# Nanobody variants against the phosphocarrier protein HPr

The target is the bacterial phosphocarrier protein HPr.

Target sequence: MAENIKDIEVEIKNADGLHMRPAMQFVDIASKYDSGITVSNGESTVDAKSIMQVTMLAATCGTRLQIHIEGEDAEDAAEDLRQLVEDKMFDEPAGAPSGDDGRNN

Starting nanobody, numbered sequentially rather than by an antibody scheme: QVQLVETGGGLVQPGGSLRLSCTASGFTFSDAKMNWVRQAPGKGLEWLSGITLKGFSTYYADSVKGRFTISRDNAKNTLYLQMNSLQPDDTAVYFCAKPQKRGVPMGVISGLDIWGQGTQVTVSS

All structures and outcomes here are computed predictions, and none has been confirmed by experiment.

## Design 1: T52→R

Should T52→R be made, recognition of the target is predicted to deteriorate sharply. In the starting binder, T52 of CDR2 rests against target D73 and hydrogen-bonds to target D76. With arginine, no reliable binding arrangement emerges. A positive charge ought to suit these acidic neighbours, so the likely problem is size. The start remains the running best.

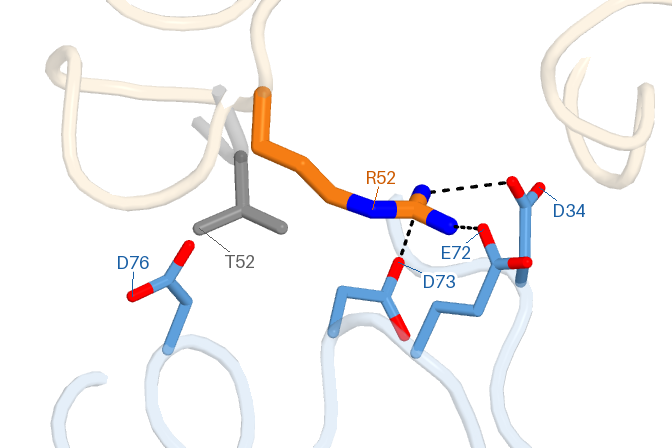
T52→R near target D34, E72, D73 and D76, with the old side chain gray, the new one orange and target residues blue. Here and below, any dashes link polar atoms that lie close in one sampled model; the discussion ignores those that don't recur across predictions.

## Design 2: T52→E

Note that T52→E is expected to weaken the complex greatly. Threonine's contacts with target D73 and D76 again give way to an uncertain placement of the binder. Glutamate brings negative charge into an acidic patch, but the failure of both charges suggests that a long side chain fits poorly here. T52 stays.

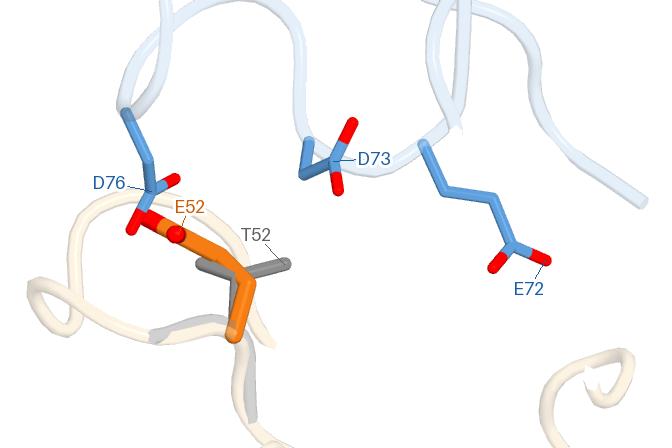
T52→E laid onto the earlier design's pose, with target E72, D73 and D76.

## Design 3: K54→R

The K54→R mutant is classed as affinity-enhancing in the prediction. Lysine at this CDR2 position lies against target D76 and D80, with a backbone hydrogen bond to D76. Arginine keeps the D76 contacts and forms a salt bridge with D80, although binder L53 loses its backbone hydrogen bond to D76. The broad guanidinium group probably reaches the carboxylate more readily than lysine's amine does. This design becomes the running best.

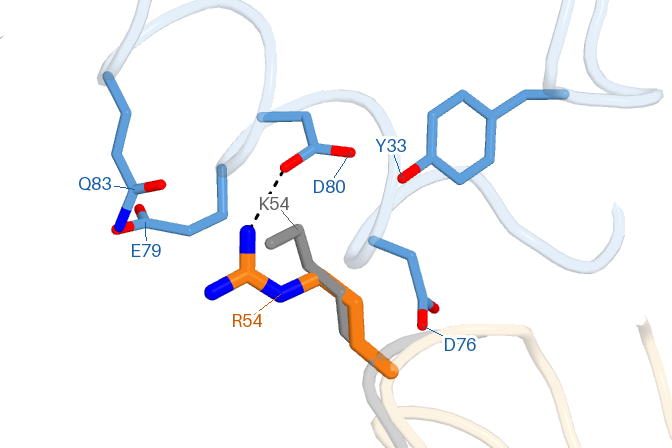
K54→R with target Y33, D76, E79, D80 and Q83.

## Design 4: R54→Q

There is reason to expect that R54→Q makes binding weaker. Glutamine preserves the contacts with target D76 but, being neutral, gives up the salt bridge to D80. Binder L53 regains its backbone hydrogen bond to D76, and binder R102 gains a hydrogen bond to the backbone of target K32. These apparently do not make up for the lost charge pair, and R54 stays.

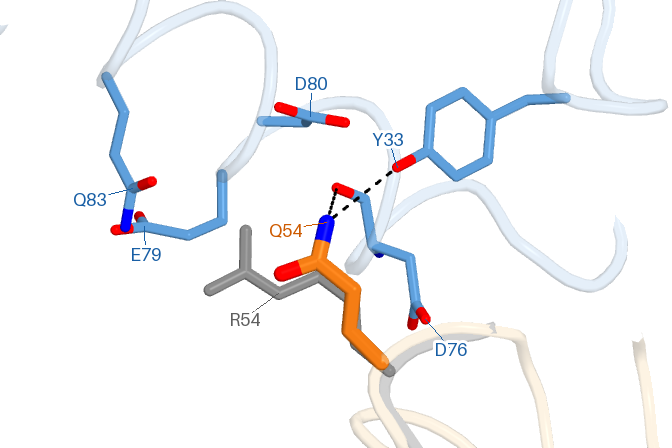
R54→Q with target Y33, D76, E79, D80 and Q83.

## Design 5: F56→L

Modelled binding of the target improves after F56→L. Phenylalanine in CDR2 lies across target E75, D76 and E79. Leucine sits against E75 and D76 and adds a backbone hydrogen bond to D76. The smaller hydrophobic side chain may let the loop settle closer to this acidic helix. The running best now carries K54→R + F56→L.

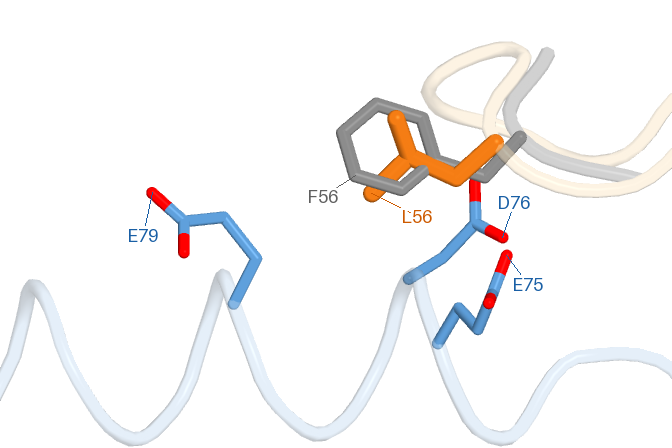
F56→L with target E75, D76 and E79.

## Design 6: R54→F

Variant R54→F shows essentially no change in predicted affinity. The binder docks differently, however: arginine engages target D76 and D80, whereas phenylalanine leans on target I29 and K32. Nonpolar contact in the new orientation may offset the lost salt bridge, so the tie does not mean that the two residues do the same job. The running best keeps R54.

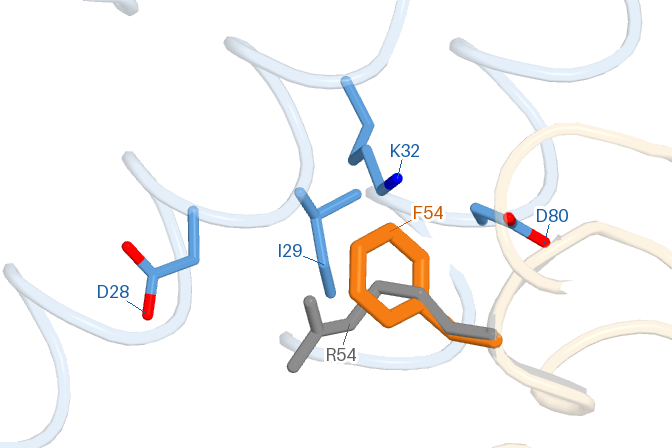
R54→F with the old binder laid onto the new pose, showing target D28, I29, K32 and D80.

## Design 7: M106→F

Should M106→F be made, recognition of the target is expected to improve. At this CDR3 position, both residues press against target E72 and make a backbone hydrogen bond to it. Elsewhere, binder T52 gains close contact with target D76. A rigid, flat ring may cover the nonpolar stem of E72 better than flexible methionine does, and so help seat CDR2. The running best becomes K54→R + F56→L + M106→F.

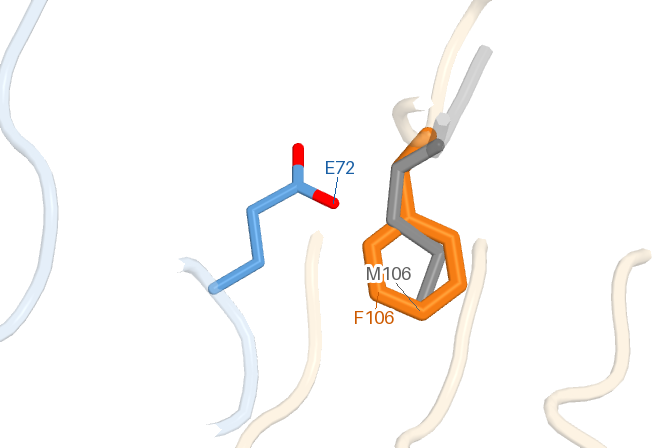
M106→F with target E72.

## Design 8: T52→E

On the current running best, T52→E is expected to weaken the complex severely. Threonine now fits against both target D73 and D76 while hydrogen-bonding to D76, and with glutamate the binder cannot be placed with any certainty. The changes carried forward evidently do not relieve the likely crowding and charge repulsion at this site. T52 is retained.

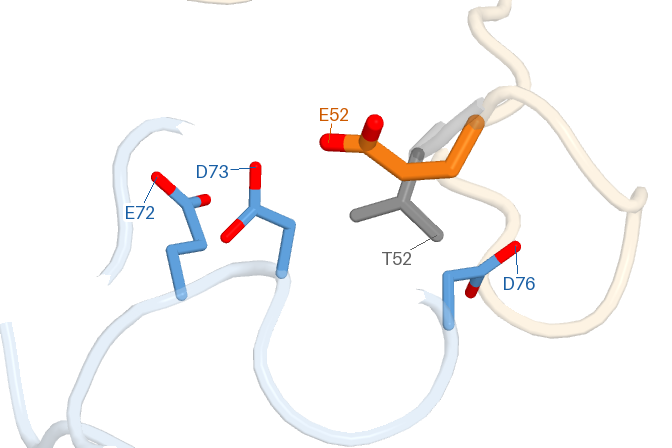
T52→E with target E72, D73 and D76.

## Design 9: S57→M

The prediction classes S57→M as affinity-reducing. Serine in CDR2 only grazes target N4, E72, E75 and D76, while methionine lies firmly against N4 and the stretch from E72 to E75. More contact is not necessarily a better fit: the long nonpolar chain may crowd this polar surface or shield its charges from water. S57 stays.

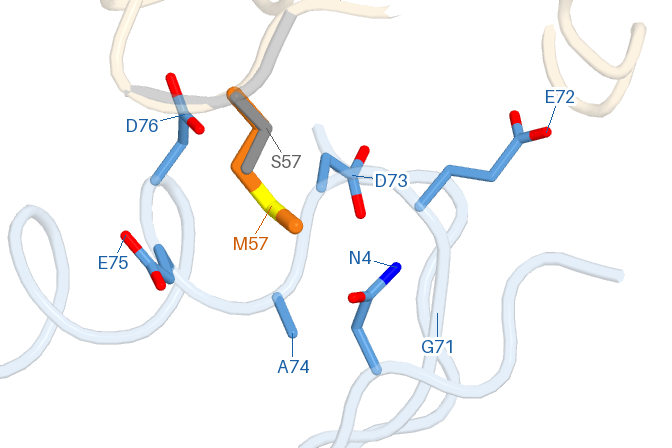
S57→M with target N4 and the stretch from G71 to D76.

## Design 10: R54→S

There is reason to expect that R54→S makes binding much weaker. In the running best, arginine contacts target D76, forms the salt bridge with D80 and also hydrogen-bonds to Q83. The serine variant yields no trustworthy arrangement of the complex. Serine is probably too short to reach D80 or Q83 and too small to offer nonpolar contact instead. The change is dropped.

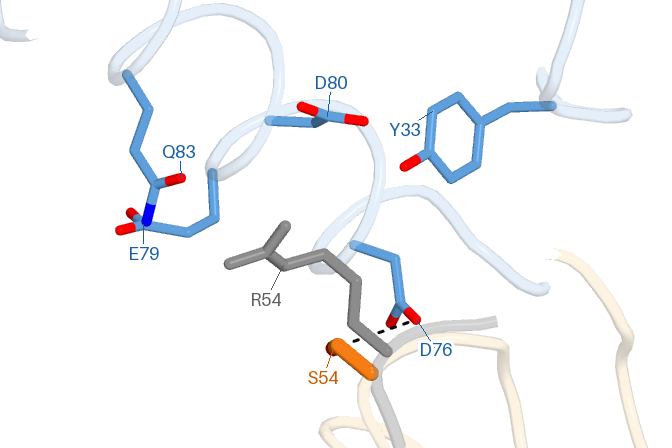
R54→S with target Y33, D76, E79, D80 and Q83.

## Design 11: S110→R

Computed binding remains comparable after S110→R. Neither residue at this CDR3 position holds a lasting contact with the target. Binder Y59 and F106 pick up contact with target M1, while binder R102 loses its hydrogen bond to the backbone of target K32. Extra positive charge seems to bring little without an acidic partner in reach, and the running best is unchanged.

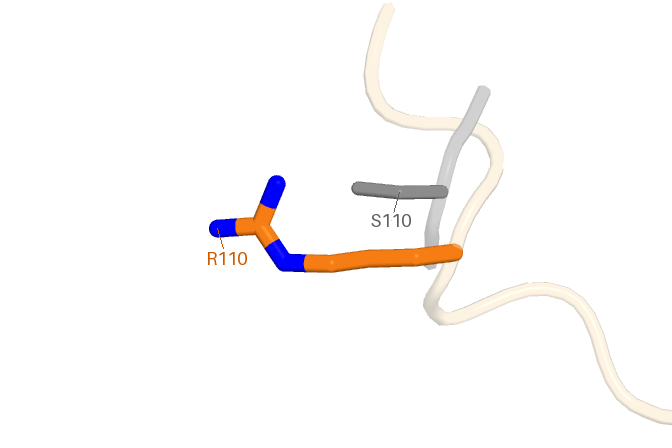
S110→R, with no target residue close enough to be drawn.

## Design 12: V108→T

Variant V108→T, modelled against the target, gives about the same affinity. Valine and threonine are similar in shape, and neither engages the target consistently from this part of CDR3. The hydrogen bond from binder R54 to target Q83 disappears, which suggests that this bond is dispensable. V108 is kept.

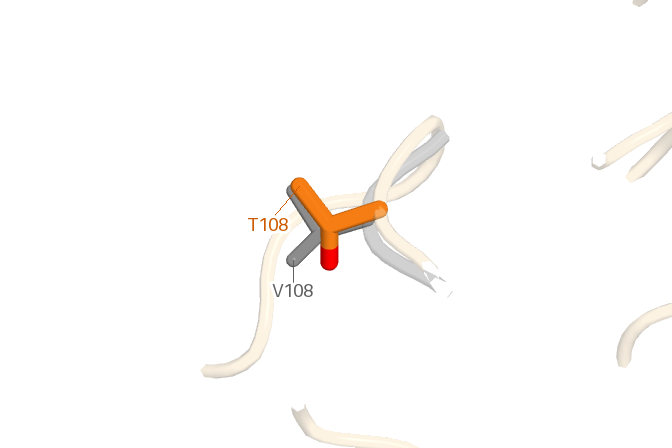
V108→T, with no target residue near enough to be shown.

## Design 13: F106→K

Should F106→K be made, predicted recognition of the target deteriorates greatly. Lysine keeps phenylalanine's contact and backbone hydrogen bond with target E72 and even adds a salt bridge to target E3. However, binder T52 no longer fits closely against target D76, nor binder Y59 against E72. The ring may support this surrounding packing, which appears to be worth more than the new charge pair. F106 stays.

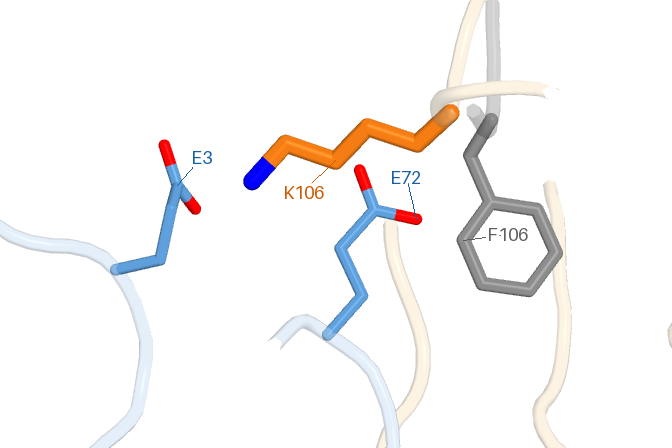
F106→K with target E3 and E72.

## Design 14: F106→Y

Note that F106→Y is expected to leave the strength of the complex about unchanged. Tyrosine reproduces phenylalanine's contact and backbone hydrogen bond with target E72, though binder K33 loses its salt bridge to that residue. The shared six-membered ring seems to be what matters, with no net benefit from the hydroxyl. The running best keeps F106.

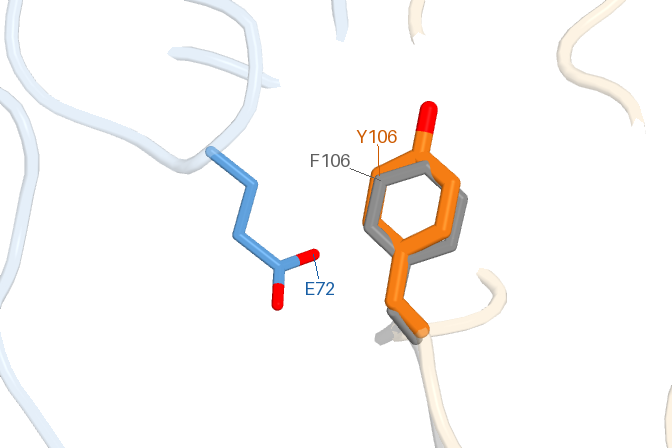
F106→Y with target E72.

## Design 15: R54→Y

The R54→Y mutant is predicted to be strongly affinity-reducing. Arginine's links to target D76, D80 and Q83 are lost as the binder reorients and tyrosine settles against target I29 and K32. Phenylalanine meets the same residues in design 6 without a penalty, so the contacts do not explain why tyrosine fares so badly. R54 is retained.

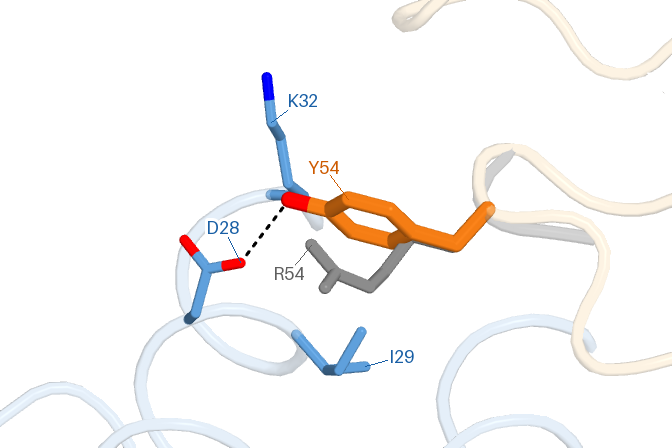
R54→Y with the old binder laid onto the new pose, showing target D28, I29 and K32.

## Design 16: R54→F

With F106 now in place, there is reason to expect that R54→F makes binding neither stronger nor weaker. The binder again shifts, exchanging arginine's contacts with target D76, D80 and Q83 for phenylalanine's with target I29 and K32. This alternative orientation matches the running best without surpassing it, so R54 stays.

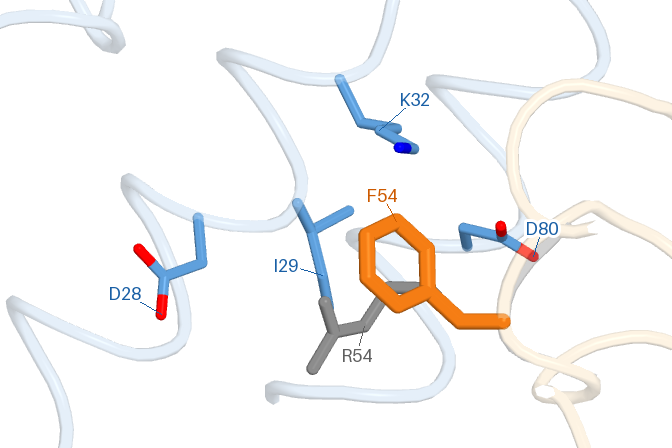
R54→F with the old binder laid onto the new pose, beside target D28, I29, K32 and D80.

## Design 17: F106→H

Predicted binding deteriorates sharply after F106→H. Histidine still lies against target E72 and hydrogen-bonds to it, but the earlier backbone hydrogen bond is gone. Binder T52 also loses its close fit with target D76, and binder R54 its bond to target Q83. A smaller, more polar ring apparently cannot support the interface as phenylalanine or tyrosine does. The change is not carried forward.

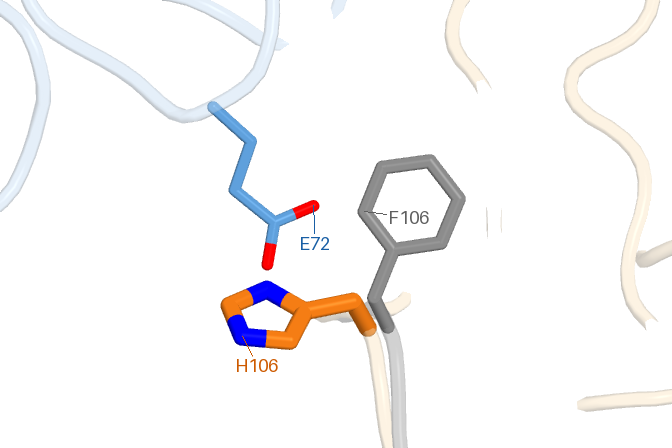
F106→H with target E72.

## Design 18: L53→P

Variant L53→P shows a loss in computed affinity. Leucine in CDR2 nestles against target K32 and Y33, whereas proline only brushes Y33 and D76. The neighbouring binder residues suffer too, with T52 losing its close fit against target D76 and R54 its hydrogen bond to target Q83. Proline probably both removes useful nonpolar surface and constrains the loop's backbone. L53 stays.

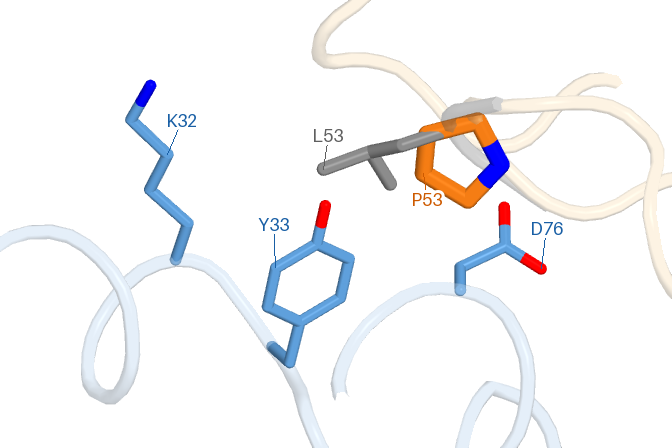
L53→P with target K32, Y33 and D76.

## The overall best: K54→R + F56→L + M106→F

Design 7 is the best of the series. It is predicted to bind far better than the start, and its interface is modelled with confidence.

Final sequence: QVQLVETGGGLVQPGGSLRLSCTASGFTFSDAKMNWVRQAPGKGLEWLSGITLRGLSTYYADSVKGRFTISRDNAKNTLYLQMNSLQPDDTAVYFCAKPQKRGVPFGVISGLDIWGQGTQVTVSS

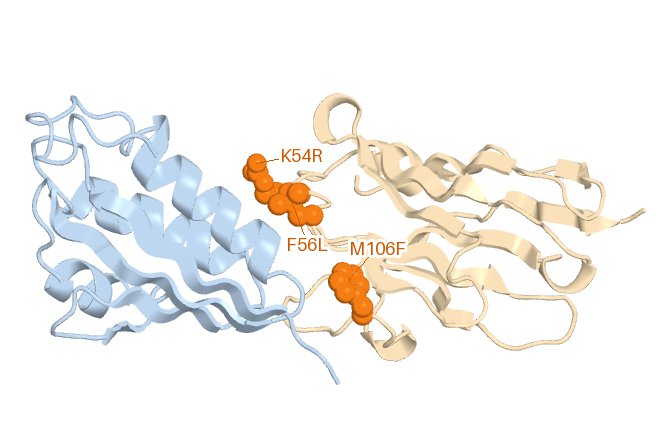
The whole final complex, with the target pale blue, the binder pale orange and the side chains from K54→R + F56→L + M106→F as orange spheres.

## What this target wants from a binder

The predictions favor a CDR2 loop seated closely on the target's acidic helix, with binder T52, R54, G55 and L56 all hydrogen-bonding to target D76, mostly through the backbone. Position 52 does best with small, polar threonine, and position 56 prefers leucine to phenylalanine. Position 54 favors arginine, which reaches target D80; phenylalanine equals it only in a different orientation. Leucine at 53 supplies nonpolar contact with target K32 and Y33, and position 57 does better with serine than with methionine.

In CDR3, the predictions favor phenylalanine or tyrosine at 106, lying against target E72, which binder Y59 also contacts. Around this core, binder D31 pairs with target K32, and binder K33 with target D34 and E72. Binder R102 and G103 add hydrogen bonds along the target stretch from S31 to D34. These supporting positions are not varied, so their individual worth is untested.

The predictions argue against long charged residues at 52, proline at 53, glutamine, serine or tyrosine at 54, methionine at 57, and lysine or histidine at 106. The changes tried at 108 and 110, away from the target, make little difference. Although the site is acidic, positive charge appears to help only where the side chain both reaches a partner and preserves the surrounding fit.